The surface covered by the binder was a patch of β-sheet bearing two phenylalanines, bordered by a helix with charged side chains, an acidic loop, and a stretch of prolines and methionine near the C-terminus. It belonged to the molybdopterin synthase sulfur carrier subunit.

Target sequence: MDVLYFAWVRERVGRPKDKLETDAETVRDLVNELREKEERYAAAFADLDALRVAVDQELTDFDAPLKNAREVAFFPPMTGG

The binder, a 74-residue minibinder, laid two helices across this surface.

Starting design: GERERREIAAIKRETREQLAFLDRILERQAAKGGAGARNRPYLEALKLAMLAAQERLIAAARERGRERRRLGLQ

The predicted pose of the binder on its target:
Amino acid sequence: MDVLYFAWVRERVGRPKDKLETDAETVRDLVNELREKEERYAAAFADLDALRVAVDQELTDFDAPLKNAREVAFFPPMTGG
Amino acid sequence: GERERREIAAIKRETREQLAFLDRILERQAAKGGAGARNRPYLEALKLAMLAAQERLIAAARERGRERRRLGLQ
Repeated sequence: MDVLYFAWVRERVGRPKDKLETDAETVRDLVNELREKEERYAAAFADLDALRVAVDQELTDFDAPLKNAREVAFFPPMTGG
Repeated sequence: GERERREIAAIKRETREQLAFLDRILERQAAKGGAGARNRPYLEALKLAMLAAQERLIAAARERGRERRRLGLQ
């Protein structure tokens, strides 16, 4: 599965994409895994209310299932905050 | 130096690919009609944020290159 990071999320994480395998059932579960990778990820994902997400190019929410998902993308809110 | 130039080229390629990705989301939202149209202003503004992020990333790459030259590193 590919995980994509946009704008200030990309800047905080330090890379535009990760390719990883996960047993996460939802986007929220995936974020919990990403928070554990490195301190930069924990900082980038500290406040989920400040983030938007797409699964397989469909804008959705953090409770979306990841079964058979190929791609998850994280975006900032409009105001950057 | 060569490292700085490669970093900047990679940043520009990354931004181009991410802008194309946002255009695909915009196309899918437009196909959904009225409800999808609510996300268009957000996605268009996100493109501008991506360009601003590119500028910051390039500036940082140039600063790292200047610091390497100041310290005599390559």

The binder's first helix ran from target R10 and P16, over F6 and F75, to Q57 and E58. Its second returned from target L59 and M78 toward A7 and E11. All structures and effects on binding described here were predicted by computer, and none was measured at the bench. Each candidate was made from the current lead, initially the starting design, and compared with it.

The first candidate carried A45->G + R56->E, both in the second helix. Binder A45 had rested against target M78, and R56 had formed a salt bridge with target E11. The modelled interface deteriorated sharply, and the pair was dropped. The binder could not be placed reliably, so its new contacts were unknown. Glutamate may have repelled E11, and glycine may have loosened the helix, but the two effects could not be separated.

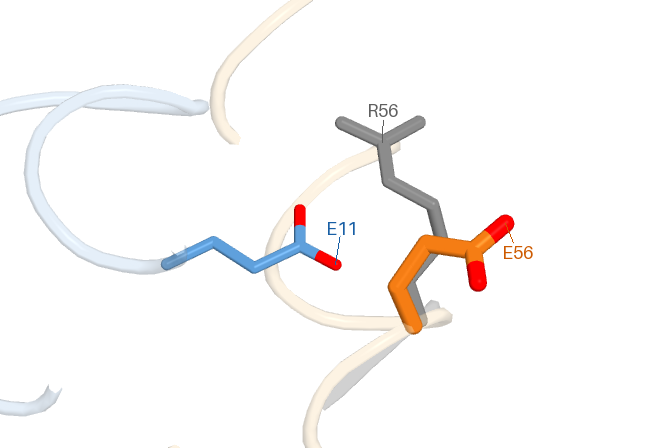
R56->E beside target E11, with the old side chain in gray, the new one in orange and the target in blue. These views use one predicted model apiece and draw its polar contacts as dashes; the discussion ignores those that don't recur across predictions.

In F21->S + A53->S, one mutation fell in each helix. Binder F21 had lain across target L4, F6, Q57, E71, A73 and F75, while A53 had touched target A7 and E11. Together they were expected to make little difference, and the current lead stayed. S21 only grazed L4 and F6, whereas S53 hydrogen-bonded to target R10, E11 and the backbone of A7. Elsewhere, R10 lost its salt bridge to binder E14 and gained a hydrogen bond from binder T15. New polar contacts may have offset the lost aromatic packing.

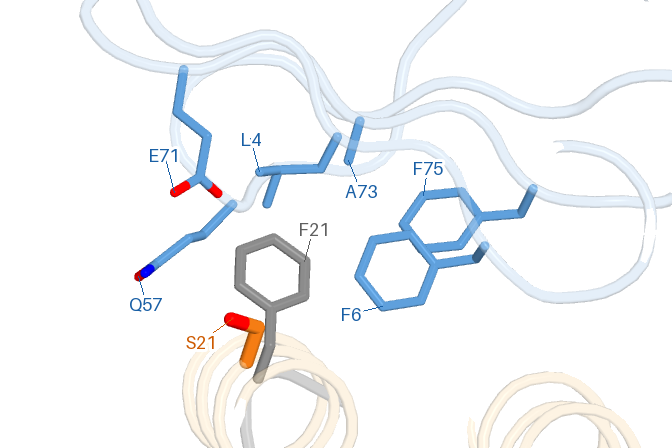
F21->S among target L4, F6, Q57, E71, A73 and F75.

Y42->K replaced a second-helix tyrosine that had packed against target R52, P77 and M78 and hydrogen-bonded to the backbone of P76. The mutation was expected to hurt and was not kept. Lysine retained only the M78 contact, and binder F21 and L22 lost touch with target F75. A thin, charged chain was probably a poor substitute for a broad ring, especially beside the positive R52.

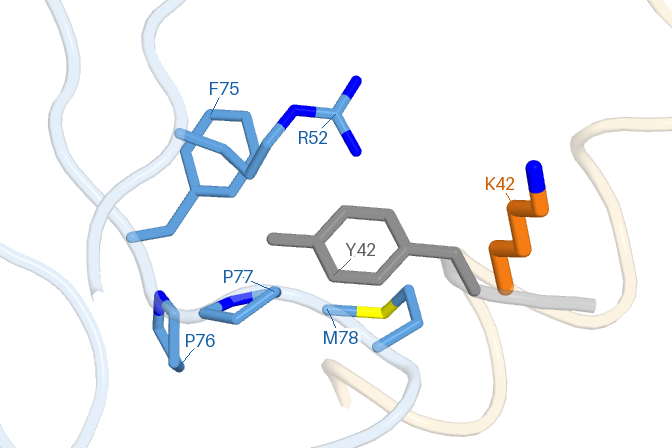
Y42->K with target R52, F75, P76, P77 and M78.

A45->M lengthened the binder side chain that lay against target M78. The modelled interface was essentially unchanged, so alanine remained. Methionine touched the same residue and found no further partner, which suggested that extra length had little to offer at this edge of the site.

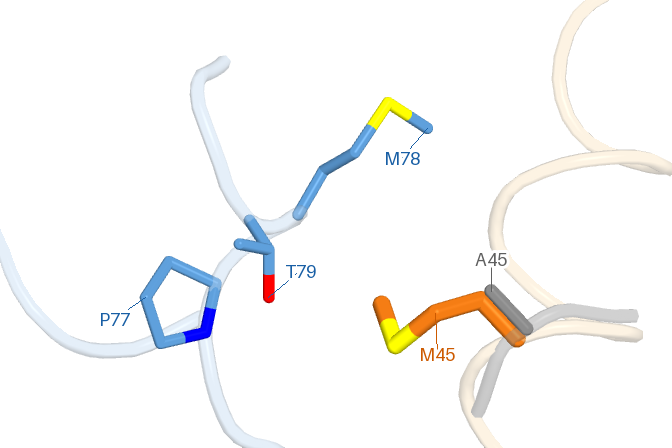
A45->M near target P77, M78 and T79.

Binder I25, in the first helix, had contacted target Q57 and F75. With I25->M the modelled interface improved, and this candidate became the current lead. Methionine kept both contacts and also reached target L59, plausibly because its unbranched, flexible chain extended farther than isoleucine. Along the same helix, binder T15 and the backbone of I11 gained hydrogen bonds to target R10, and binder Q18 gained one to the backbone of target P16. Some packing was lost, between binder E14 and R10 and between binder L22 and F75.

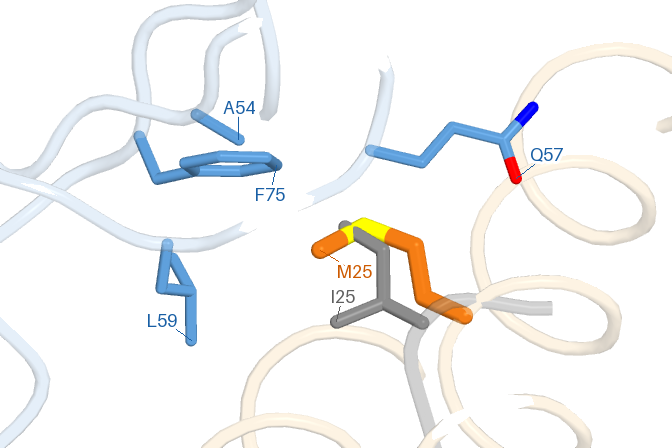
I25->M among target A54, Q57, L59 and F75.

The next candidate combined E27->R + A49->T. Binder E27, in the first helix, had made no lasting contact with the target, and A49, in the second, had just brushed target A7. The pair was expected neither to help nor to hurt and was set aside. R27 likewise found no partner, while T49 settled against A7, a gain apparently too small to matter.

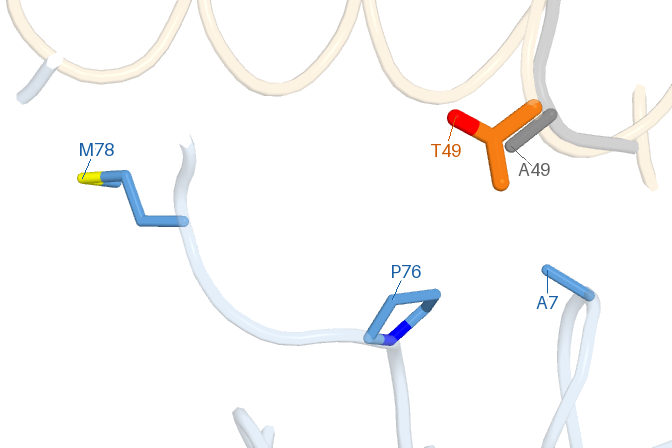
A49->T near target A7, P76 and M78.

L73->Q altered a loop residue at the binder's C-terminal end that had not engaged the target. The modelled interface held steady, and leucine was retained. Glutamine did not engage it either, so exchanging a greasy side chain for a polar one probably mattered little this far from the site.

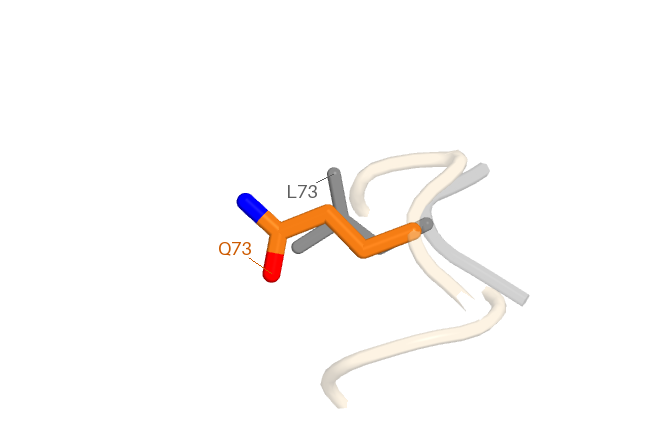
L73->Q, with no target residue near enough to be shown.

Binder I11, in the first helix, had hydrogen-bonded through its backbone to target R10. I11->K was expected to hurt, and the current lead stood. The backbone bond survived, so the contacts did not explain the result. One possibility was that an added positive charge sat unfavorably close to the arginine.

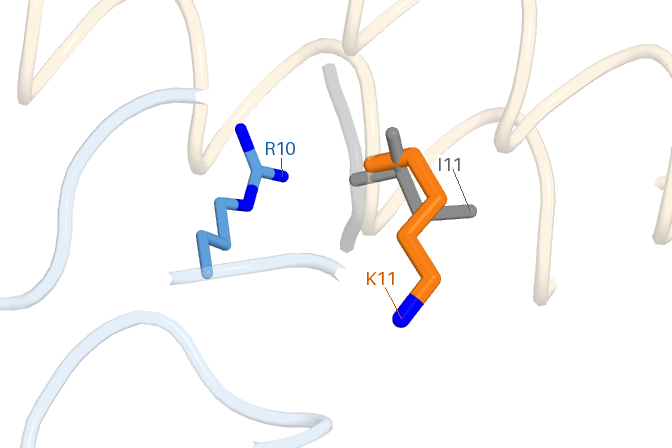
I11->K beside target R10.

F21->K put a charged chain in place of the binder ring that, in the current lead, covered target L4, F6, Q57, E71 and A73. The modelled interface deteriorated, and phenylalanine stayed. Lysine touched L4 and formed a salt bridge with E71 but gave up the other contacts. The ion pair seemingly could not repay the loss of broad packing over the sheet.

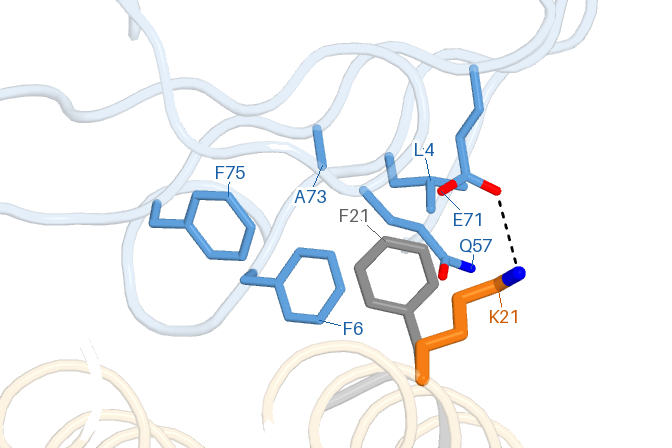
F21->K among target L4, F6, Q57, E71, A73 and F75.

K32->R + A53->H changed opposite ends of the site. Binder K32 had formed a salt bridge with target E58, and A53 had sat against target A7 and E11. This combination was expected to hurt badly and was discarded. R32 kept the bridge and added packing, and H53 still touched A7 and E11, but the hydrogen bonds that had appeared with M25 vanished. The bulky histidine may have shifted the binder where alanine had allowed a close approach, although neither mutation was tested alone.

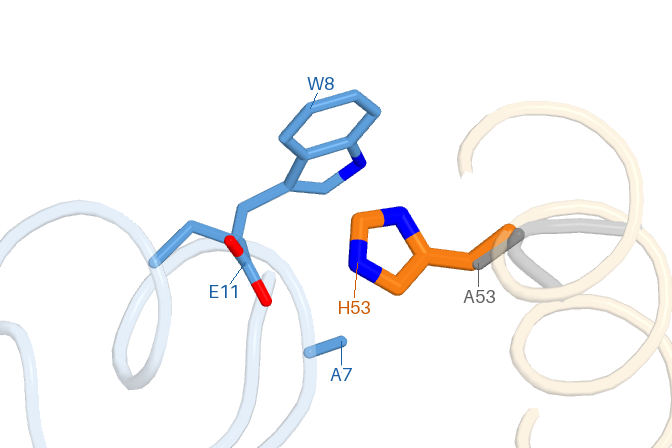
A53->H with target A7, W8 and E11, the earlier binder superimposed on the new pose.

Y42->F removed the hydroxyl from the binder tyrosine, which by then touched target R52, L59 and M78 and hydrogen-bonded to the backbone of P76. No real change was expected, and tyrosine was kept. Phenylalanine lost the hydrogen bond but preserved the packing and extended it to target F75 and P77. Set beside the lysine variant, this suggested that the ring mattered more than its hydroxyl.

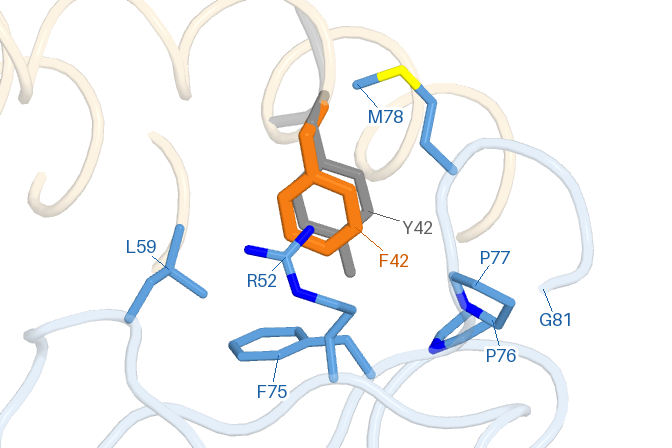
Y42->F with target R52, L59, F75, P76, P77 and M78.

F21->H + A53->H placed a histidine in each helix. Binder F21 had covered target L4, F6, Q57, E71 and A73, and A53 had met target A7 and E11. A large deterioration of the modelled interface followed, and neither mutation went forward. H21 kept most of the ring's contacts and hydrogen-bonded to E71, while H53 additionally reached target W8. Binder E14, however, lost its hold on target R10 and P16. Both candidates containing H53 had now fared very poorly, which pointed toward crowding there without excluding a cost from the more polar ring at position 21.

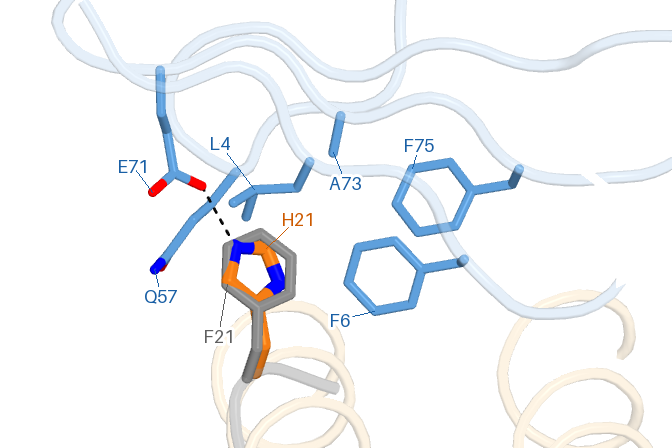
F21->H among target L4, F6, Q57, E71, A73 and F75.

F21->T exchanged the same binder ring, spanning target L4, F6, Q57, E71 and A73, for a short, branched side chain. It was expected to hurt and was rejected. Threonine reached only F6, probably leaving much of the patch uncovered. This supported the idea that the similarly small serine had been tolerated because S53 compensated, though that candidate had come from a different lead.

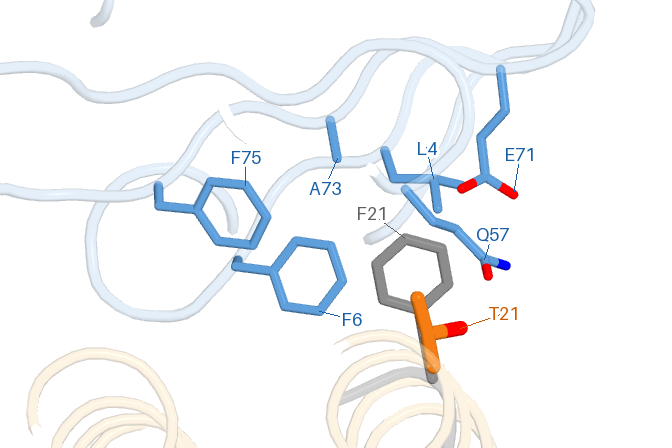
F21->T among target L4, F6, Q57, E71, A73 and F75.

Q29->E + G34->E added two acidic residues near the turn between the binder's helices, where neither original residue had kept up contact with the target. The modelled interface improved, and both mutations joined M25 in the current lead. The contacts offered no clear reason: E34 had no partner, and E29 lay near target E58, a like charge that would ordinarily be unfavorable. Farther away, binder Q18 gained a hydrogen bond to target R10. The glutamates might have stabilized the binder's own helices among nearby lysines and arginines, but neither could be credited individually.

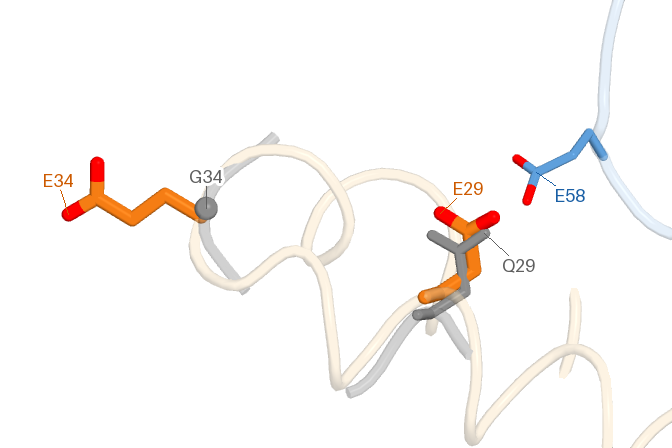
Q29->E + G34->E, shown with target E58.

Binder E14, in the first helix, had formed a salt bridge with target R10 and leaned against P16. E14->L was expected to hurt severely, so glutamate remained. Leucine preserved the P16 contact but could not pair with the arginine. Because this was a single mutation and only the bridge disappeared, the charge pairing was the likely source of the difference.

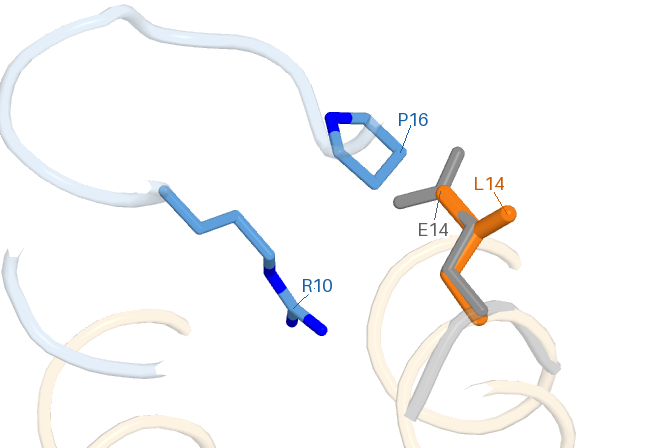
E14->L beside target R10 and P16.

M50->V shortened a second-helix residue that had packed against target F6 and A7. The mutation was expected to help, and it was carried into the current lead. Valine touched only F6, while binder F21 regained its contact with target F75 and binder Q18 lost its hydrogen bond to target R10. A more compact hydrophobic side chain may have let the helices settle better over the two target phenylalanines.

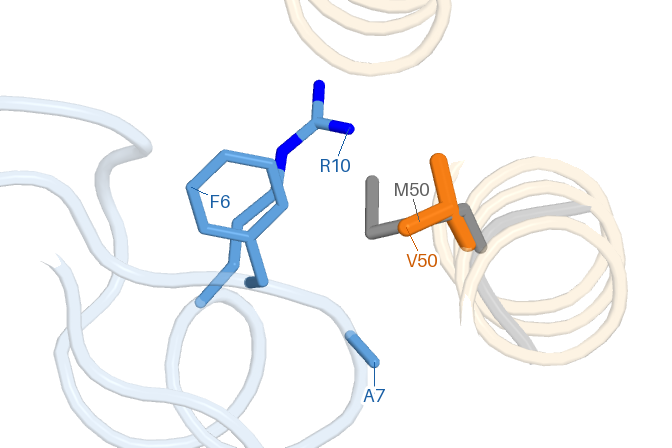
M50->V near target F6, A7 and R10.

L43->S replaced a second-helix leucine that made only glancing contact with target L59. The modelled interface deteriorated greatly, and leucine stayed. Serine had no persistent target contact, and target F75 lost binder F21 while gaining binder Y42. So light a direct contact hardly accounted for the size of the effect. Leucine may instead have supported the packing between the binder's helices, which a small polar residue with lower helix propensity would do poorly.

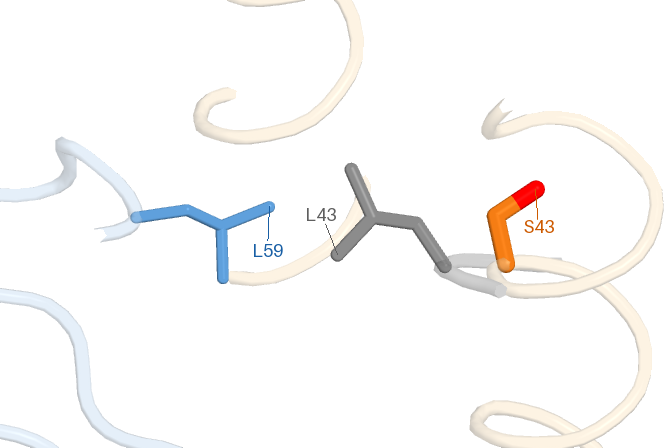
L43->S beside target L59.

A45->R introduced a long, charged side chain where the binder's alanine now only skimmed target M78. The modelled interface neither improved nor deteriorated appreciably, and the mutation was left out. Arginine made faint contact with target M78 and G80. As with methionine, the position seemed exposed enough to accept a large residue without benefiting from it.

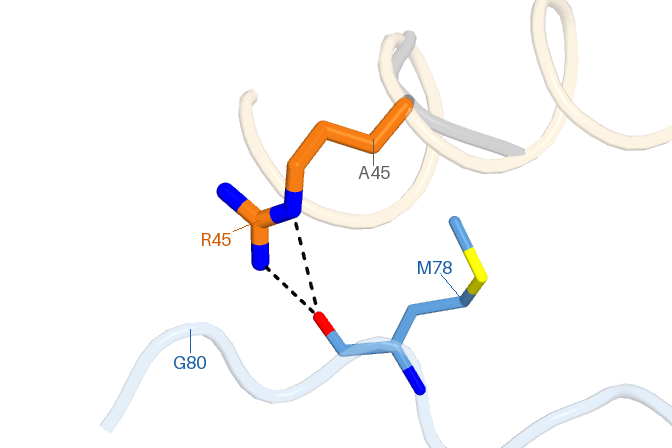
A45->R near target M78 and G80.

Binder R28, in the first helix, had lain against target Q57 and formed a salt bridge with E58. R28->K was expected to leave binding much as it was, and arginine was retained. Lysine kept both interactions and added a hydrogen bond to the backbone of target D56. Either positive side chain appeared to suit this acidic loop.

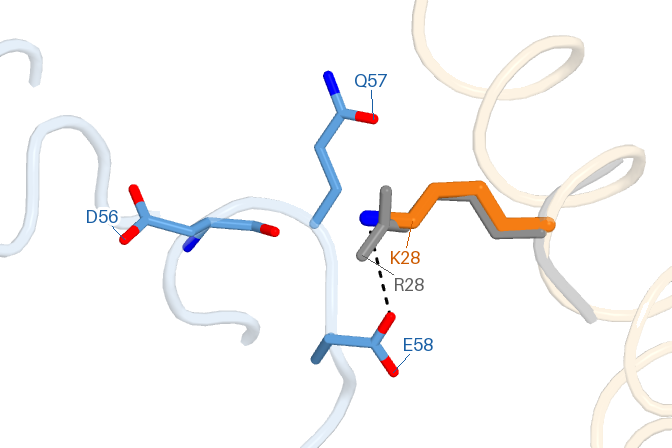
R28->K with target D56, Q57 and E58.

The best design overall carried I25->M + Q29->E + G34->E + M50->V. Its interface was predicted with confidence and was greatly improved over that of the starting design.

Final design: GERERREIAAIKRETREQLAFLDRMLEREAAKGEAGARNRPYLEALKLAVLAAQERLIAAARERGRERRRLGLQ

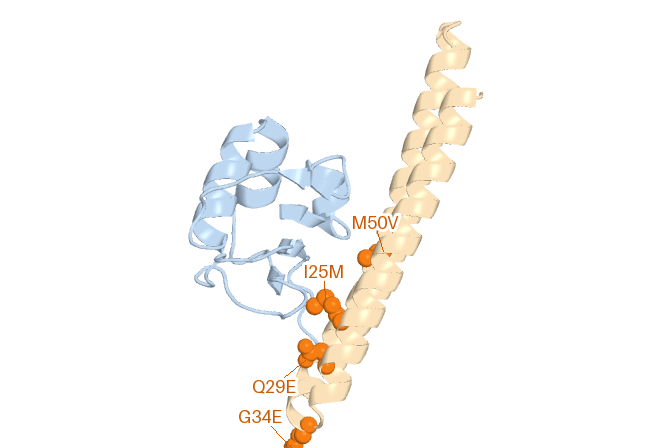
The whole final complex, with the target in pale blue, the binder in pale orange and side chains that differ from the start as orange spheres.

Taken together, the predictions favored a hydrophobic center over target F6 and F75, supplied by binder F21, L22, M25, L46 and V50. Phenylalanine suited position 21 better than lysine or threonine, methionine at 25 had the reach to include target L59, and compact valine was preferred to methionine at 50. Binder position 42 called for an aromatic ring, either tyrosine or phenylalanine, against target R52 and M78. Leucine at 43 was worth keeping despite its slight direct contact.

Around that center, the predictions favored complementary charges: binder E14 against target R10, positive residues at binder 28 and 32 against target E58, and probably binder R56 against target E11. Of these, only the charge at E14 was removed in isolation. The glutamates at binder 29 and 34 were favored as a pair, for uncertain reasons, while positions 27, 49 and 73 tolerated the substitutions tried and 45 accepted large side chains. The binder changes to avoid were loss of the ring at 21 or 42, loss of the acid at 14, lysine at 11 and serine at 43. On the evidence of paired mutations alone, the predictions also favored keeping position 53 small and avoiding glycine at 45 together with a reversed charge at 56.